Antibody variants against SpoVG

The target is septation protein SpoVG from Heliobacterium: MKVTDVTIRKSFEDSDLEAIVSVTFNDYFVVHDIKIIKEQNNYYIEMPKHKRADGQLVNIASPTNPTVMQEITKAIIRAYQENAVSEDSMAKQD

The starting antibody Fv is: VH: EVQLVQSGAEVKKPGASVKVSCKASGYTFTRYAMHWVRQAPGQGLEWMGRIIIGNGDTNYAQKFQGRVTMTRDTSISTAYMELSRLRSDDTAVYYCARGSITYWGQGTLVTVSS VL: QSVLTQPPSVSEAPRQRVTISCSGSSSNIGKYSVHWYQQLPGKAPKLLIYYNNLREAGVSDRFSGSKSGTSASLAISGLQSEDEADYYCAAIGRRGSSAVFGGGTKLTVL

Predicted complex (target, then binder):
Amino acid sequence: MKVTDVTIRKSFEDSDLEAIVSVTFNDYFVVHDIKIIKEQNNYYIEMPKHKRADGQLVNIASPTNPTVMQEITKAIIRAYQENAVSEDSMAKQD
Amino acid sequence: EVQLVQSGAEVKKPGASVKVSCKASGYTFTRYAMHWVRQAPGQGLEWMGRIIIGNGDTNYAQKFQGRVTMTRDTSISTAYMELSRLRSDDTAVYYCARGSITYWGQGTLVTVSS
Amino acid sequence: QSVLTQPPSVSEAPRQRVTISCSGSSSNIGKYSVHWYQQLPGKAPKLLIYYNNLREAGVSDRFSGSKSGTSASLAISGLQSEDEADYYCAAIGRRGSSAVFGGGTKLTVL
């Protein structure tokens, strides 16, 4: 499972929530609303969630394998930091 | 594969200008910044500045303000760095580097001698 | 000279561990991410570590990075002769907005 595009929907200054991105996998499948979180000196991603009737938040989509999660995390963070376009570049979203 | 191919070595006299090119391939040129970093013989790496390729915005290190100009031509995926009023201590290898300084060009030796 | 301070040289025996320090301030390392580069003689620098602690693809897990406060560190375990090189830290502004480099450290494997 390969990250083939990362589109920044919004980024934030001075916040633990660093950005909201859309990620395309294998050129075929896009997941919207993936969050990049800064915690102390590390960066993480948070998969999009849905609120169930009982109030519990559950992932809408996620890798089933921790190794794959690590690899896509690295790819997403790398692409975010490499990307120098404005956070308002909606035309680059798929 | 990401590639950054720079123009060839140059020999200049003091007071002249030099313009180094960096041709990019293997990625969407307009999505990334291009940095310029130089290294004098036997010395460390020195950041000169960067250009945001998509909109042309520049940020120059204070030391080079007024002498450096960074530009790009998106039609040929090429970034440029021009350094004016050259001095002998501008003798260095000049590198372009993409994005958050993750991929590097091969370097361009600029020699300034009378 | 350099905004970030690194020891000019370090040395250690083969198969041992060495650390290379990088000291800065709240205006750079304190708020920016730290990258580490290896430069072999006559070559362009090569990215080893980005975002404080993430290894670049193809880089051995003998290399690790860390950051605490206004300082950063590169650790190399299981030293090999091929690790002899100059090593640079850099503090990189958000999404490559700016950068400052350390003065570099020459690693010798005795």

All structures and outcomes here are computed predictions, not measurements. Numbering is sequential along each chain, with H: for heavy, L: for light and no prefix for target residues.

After S to T at position H:100, does predicted binding go down? No, it stays level. The serine in CDR-H3 hydrogen-bonds to Q81's backbone and, through its own backbone, to E82. Threonine rests against both helix residues and bonds to E82, apparently an even trade.

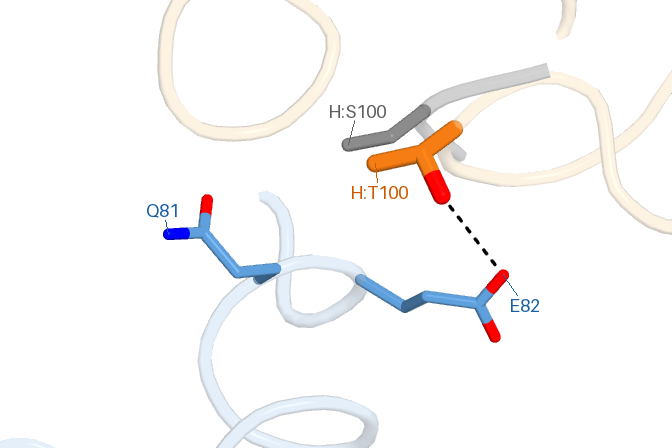
S to T at H:100 near Q81 and E82, with the old side chain gray, the new one orange and target residues blue. Throughout, dashed lines are the polar contacts of just the one model drawn; the text counts only contacts that most of the models share.

Would T to A at position H:102 make the binder better? Probably not; it looks unchanged. Threonine lies against R78 and E82 and hydrogen-bonds to E82, while alanine only grazes them. A new bond from L:R95 to A84's backbone may compensate.

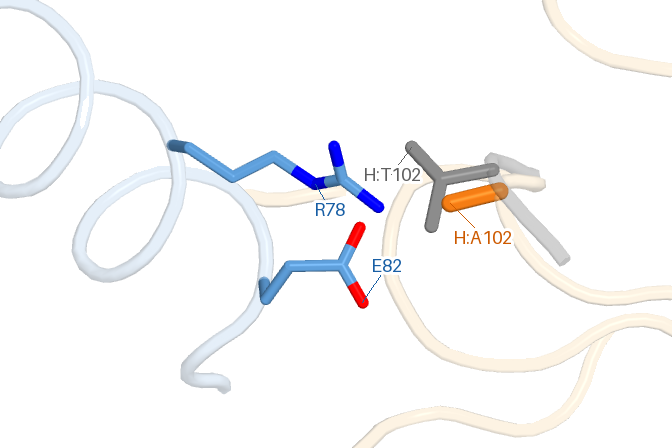
T to A at H:102, with R78 and E82.

Are G to R at position H:99 and Y to H at position H:103 predicted to favor binding? No, they are strongly unfavorable. The original CDR-H3 residues just brush E82 and R78, respectively, and the variant cannot be placed reliably. Arginine may not fit where glycine sat, but neither edit is tested alone.

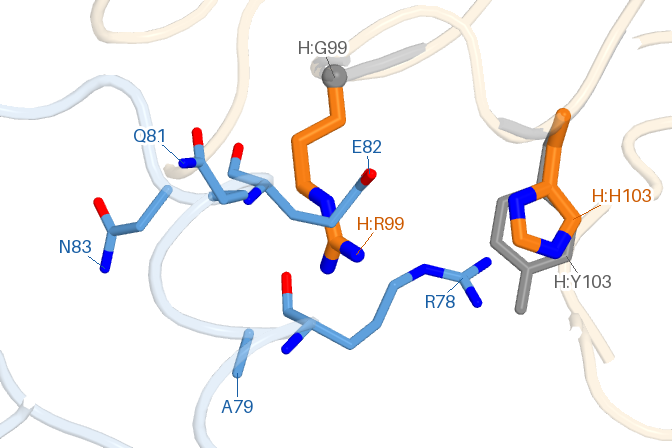
G to R at H:99 and Y to H at H:103, overlaid on the earlier pose near R78 and E82.

Are R to N at position H:31 and Y to H at position H:32 predicted to improve on the working design? No, the two are roughly equal. In CDR-H1, asparagine loses arginine's salt bridge to D5 but keeps the backbone bond to A84. Histidine lies against E82 as tyrosine did and adds a bond to its backbone, possibly offsetting the loss.

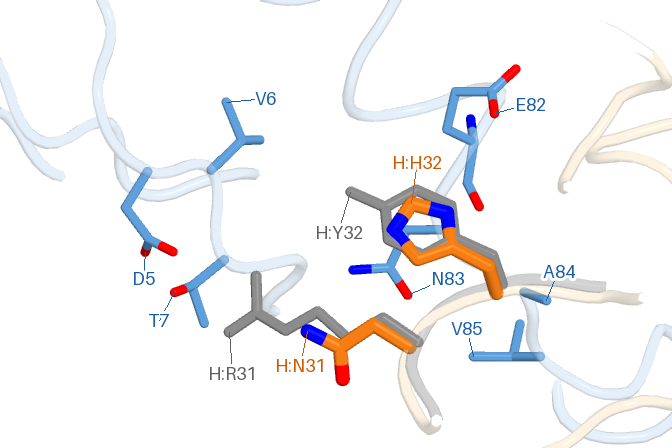
R to N at H:31 and Y to H at H:32, with D5, E82 and A84.

Is R to Q at position H:98 likely to make the binder stickier? No, it is predicted to be less sticky. Arginine forms a salt bridge with E82, which neutral glutamine cannot do, and the variant's placement is uncertain. The charge probably matters here.

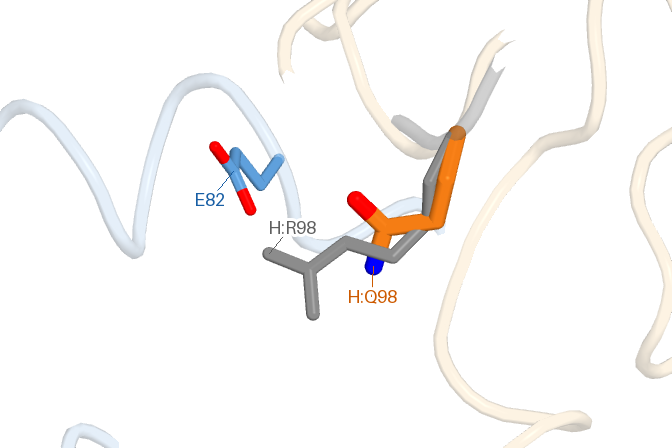
R to Q at H:98, with E82.

Is a variant with S to Y at position H:100 and Y to V at position H:103 worth making for tighter binding? No, it is predicted to bind worse. No dependable structure emerges. Tyrosine may crowd serine's place beside Q81 and E82, though shortening the side chain near R78 could also contribute.

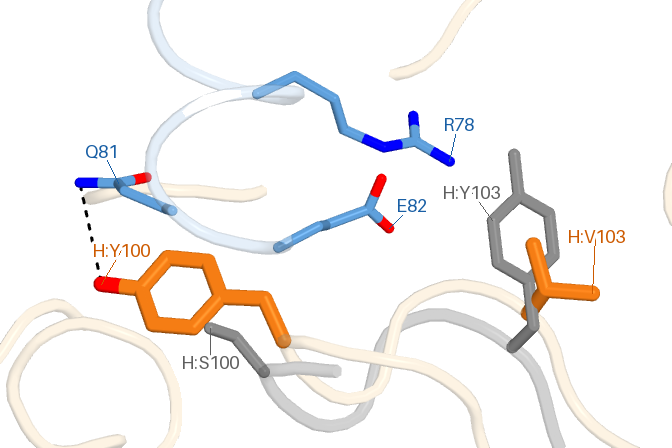
S to Y at H:100 and Y to V at H:103, with R78, Q81 and E82.

After R to Q at position L:94 and G to R at position L:96, does predicted binding go down? Yes, sharply. L:R94 in CDR-L3 forms salt bridges with E13 and E18 and hydrogen-bonds to Y80 and F12's backbone, while L:G96 skims Q81. The variant has no trustworthy placement, so lost charge pairing and added bulk both remain suspects.

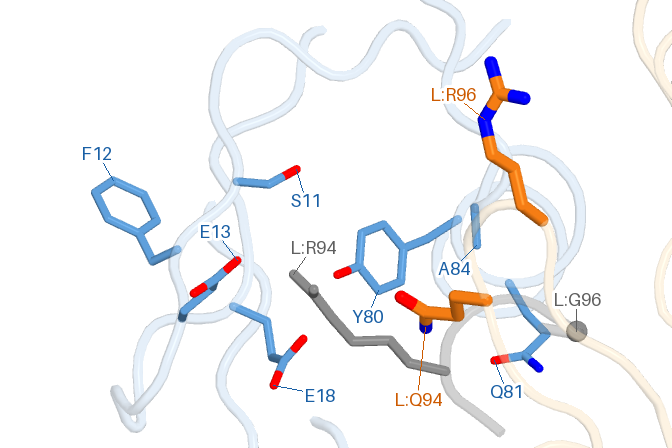
R to Q at L:94 and G to R at L:96, with F12, E13, E18, Y80 and Q81.

Would Y to F at position H:32 and Y to T at position L:51 make the binder better? Probably, yes, and this variant becomes the working design. Phenylalanine keeps the contact with E82. In CDR-L2, tyrosine touches Y43, I77 and Q81 and hydrogen-bonds to Q81, whereas threonine here touches only Y43. These contacts do not explain the gain, and neither edit can be credited alone.

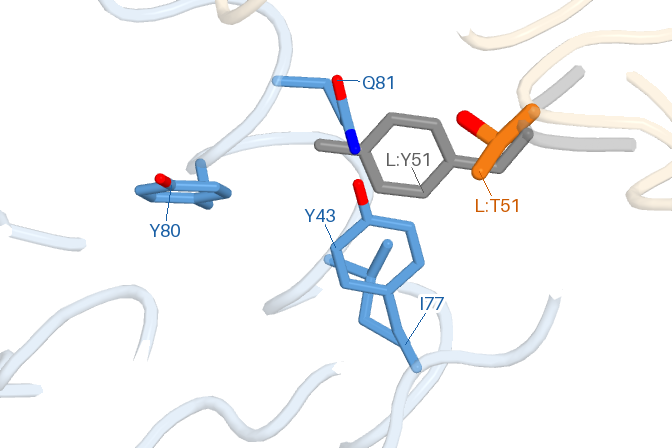
Y to T at L:51, with Y43, I77 and Q81.

Is R to Y at position L:95 predicted to favor binding? No, it is very unfavorable. Tyrosine keeps arginine's contacts with I8, Y80 and N83 but loses the Q81 contact and the hydrogen bonds to S11 and N83's backbone. H:S100 also loses its bond to E82, although L:S33 gains one to Q81. This site seems to suit a long, flexible hydrogen-bond donor.

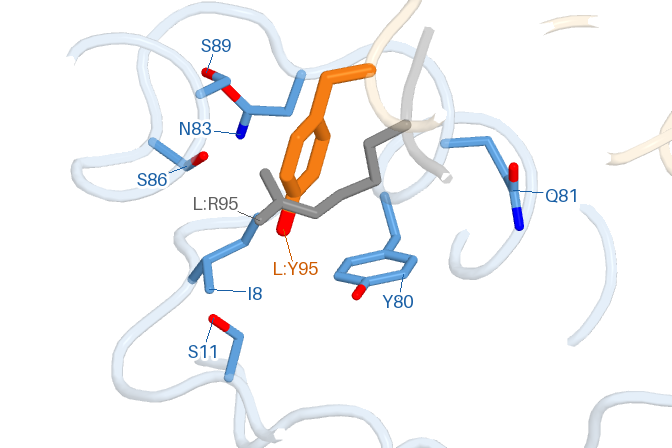
R to Y at L:95, with I8, S11, Y80, Q81 and N83.

Is L to R at position L:47 predicted to improve on the working design? Yes, and it is carried forward. This framework leucine hardly reaches R78, whereas arginine forms a salt bridge with E82, which probably outweighs the like charge of nearby R78. H:Y103 gains a bond to R78, L:S33 bonds to Q81 and H:I52 meets A84, while H:T102 loses contact with R78.

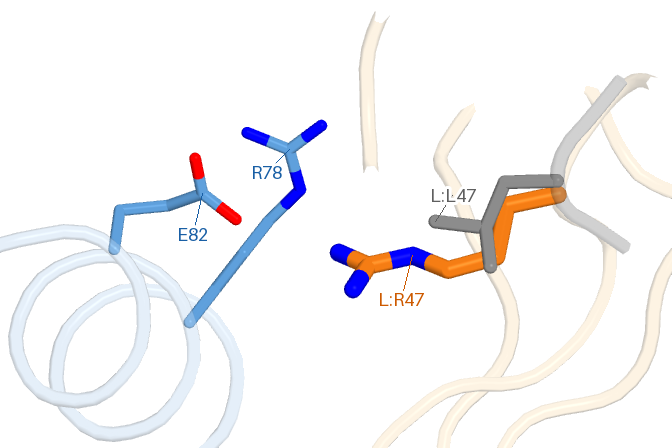
L to R at L:47, with R78 and E82.

Are R to P at position H:98 and S to H at position H:100 likely to make the binder stickier? No, it is predicted to be far less sticky. The variant cannot be positioned with confidence. Proline removes the charge that pairs with E82 and may distort the loop, while histidine may crowd serine's place beside Q81.

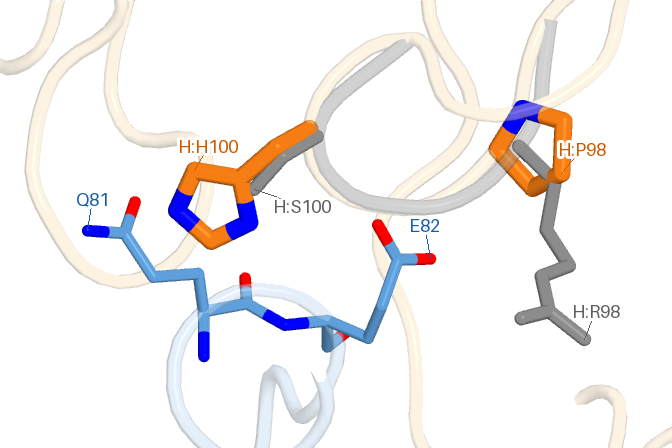
R to P at H:98 and S to H at H:100, overlaid on the earlier pose near Q81 and E82.

Is a variant with S to N at position H:100 and R to K at position L:94 worth making? No, it is predicted to bind worse. Asparagine touches Q81 but loses serine's bonds to Q81 and E82. Lysine keeps the E18 salt bridge and F12 backbone bond but not the bond to Y80. Neighboring L:R95 lets go of I8, S11 and Y80 and meets A84.

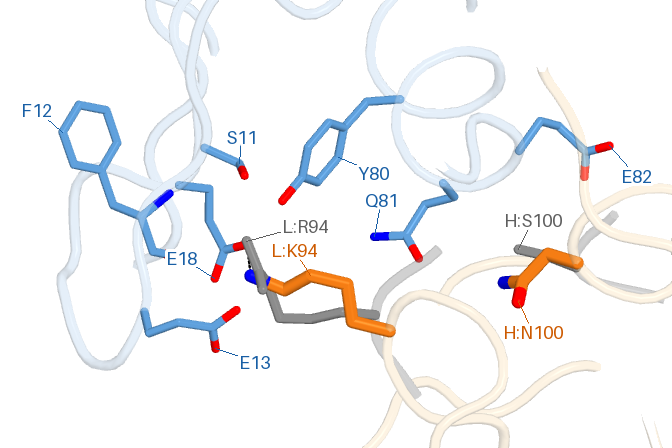
S to N at H:100 and R to K at L:94, with F12, E18, Y80, Q81 and E82.

After F to H at position H:32 and R to K at position L:94, does predicted binding go down? No, it holds level. Histidine stays against E82 and adds a bond to its backbone. Lysine again keeps E18 and F12 but loses Y80, and L:R95 loses Q81. This hints that asparagine caused the previous decline, though histidine could be masking a cost of lysine.

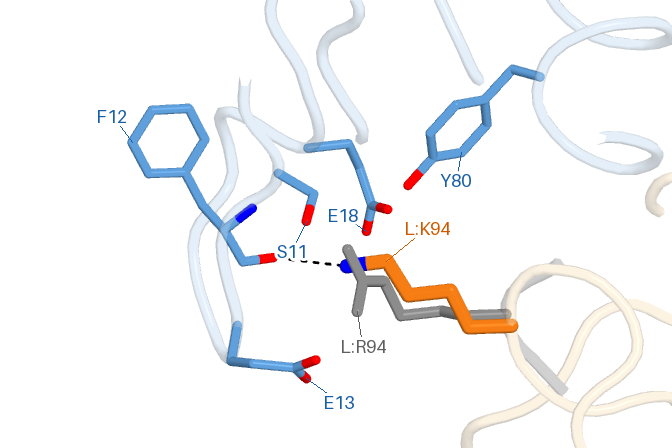
R to K at L:94, with F12, E18 and Y80.

Would Y to E at position H:103 and T to Q at position L:51 make the binder better? Probably not; it looks much worse. Glutamate loses tyrosine's bond to R78. In the working design L:T51 now touches Y43 and I77 and bonds to Q81; glutamine keeps all but I77. H:R98 and H:T102 lose contacts with E82 and L:S33 loses Q81, although H:G54 gains a backbone bond to Q93. The added negative charge may disturb the pairing around E82.

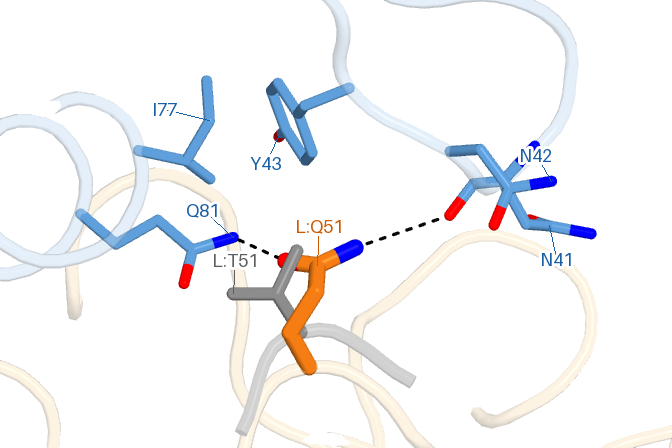
T to Q at L:51, with Y43, I77 and Q81.

Are S to P at position H:100 and Y to P at position L:50 predicted to favor binding? No, they are highly unfavorable. Serine bonds to Q81 and E82, and the framework tyrosine lies along R78 and bonds to K74's backbone. The variant's placement is unreliable, perhaps because proline restricts the backbone and cannot donate hydrogen bonds.

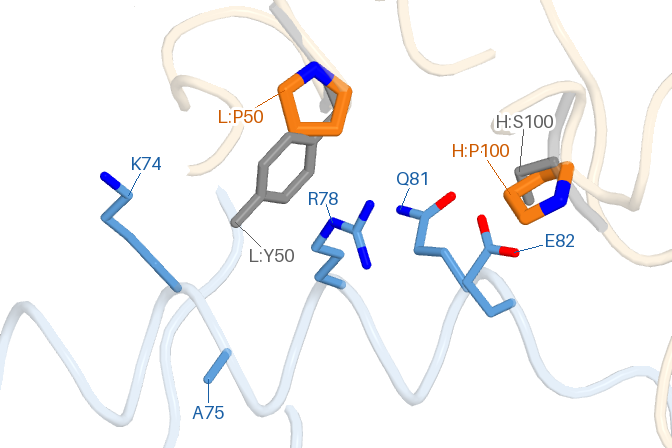
S to P at H:100 and Y to P at L:50, overlaid on the earlier pose near K74, R78, Q81 and E82.

Are T to A at position H:30 and R to Y at position L:94 predicted to improve on the working design? No, they are a step backward. Either residue at H:30 only grazes V85. Tyrosine hydrogen-bonds to E18 but gives up the salt bridge and the bonds to F12 and Y80, and L:R95 loses S11. The lost charge is the likelier cause.

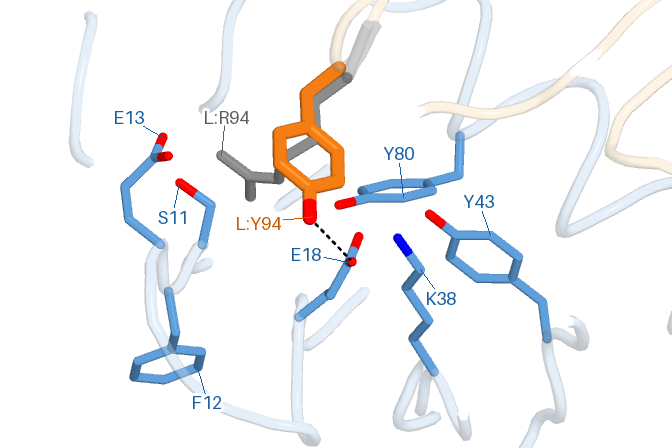
R to Y at L:94, with F12, E18 and Y80.

Are Y to W at position L:32 and T to M at position L:51 likely to make the binder stickier? Yes, it is predicted to be stickier, and both edits are kept. Neither aromatic residue at L:32 makes steady contact with the target. Methionine gives up threonine's bond to Q81 but nestles against Y43, I77 and Q81, plausibly suiting this partly hydrophobic patch. H:S100 and L:R47 gain bonds to Q81, while L:S33 loses its own, L:K31 loses K38 and L:R95 loses S11. Neither edit's share is isolated.

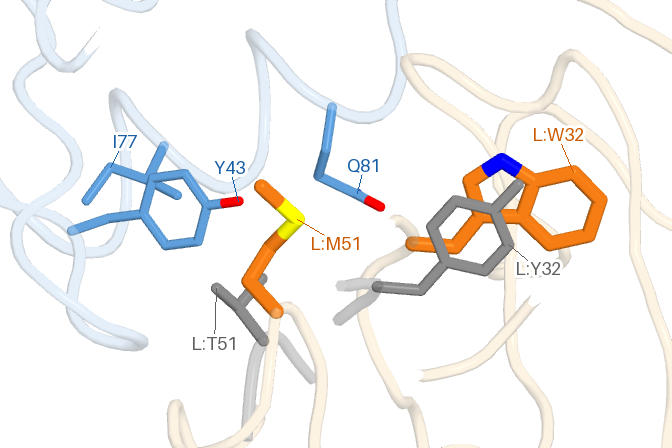
T to M at L:51 and Y to W at L:32, with Y43, I77 and Q81.

The best design overall carries H:F32, L:W32, L:R47 and L:M51, and is predicted to bind far better than the start: VH: EVQLVQSGAEVKKPGASVKVSCKASGYTFTRFAMHWVRQAPGQGLEWMGRIIIGNGDTNYAQKFQGRVTMTRDTSISTAYMELSRLRSDDTAVYYCARGSITYWGQGTLVTVSS VL: QSVLTQPPSVSEAPRQRVTISCSGSSSNIGKWSVHWYQQLPGKAPKRLIYMNNLREAGVSDRFSGSKSGTSASLAISGLQSEDEADYYCAAIGRRGSSAVFGGGTKLTVL

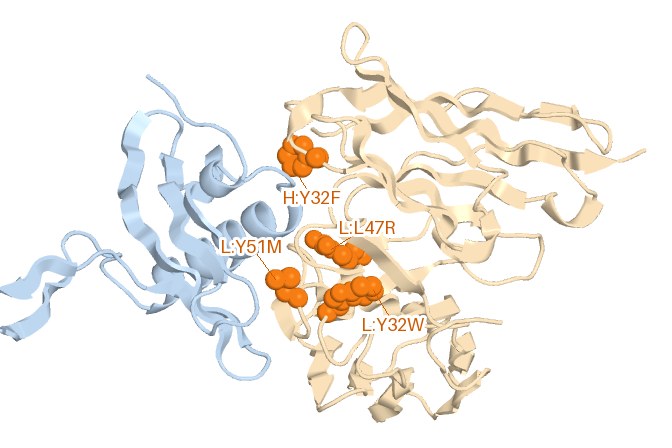
The final complex, with the target pale blue, the binder pale orange and side chains that differ from the start as orange spheres.

The predictions favor a binder that grips the target helix from K74 to E82. They favor arginines at H:98 and L:47 for E82, a small hydroxyl side chain at H:100 beside Q81, and methionine at L:51 against Y43 and I77. Around R78, the best design keeps tyrosines at L:50 and H:103 and a salt bridge from L:E56. CDR-L3 does best with a positive charge at L:94 for E18 and arginine at L:95 along I8, Y80 and N83. H:31, H:32 and H:102 appear more tolerant.

The predictions disfavor removing the charges at H:98, L:94 or L:95. Variants with prolines against the helix, larger residues at glycines H:99 and L:96, bulk at H:100 or a replacement for H:Y103 also fare poorly, though each of those edits is seen only alongside another.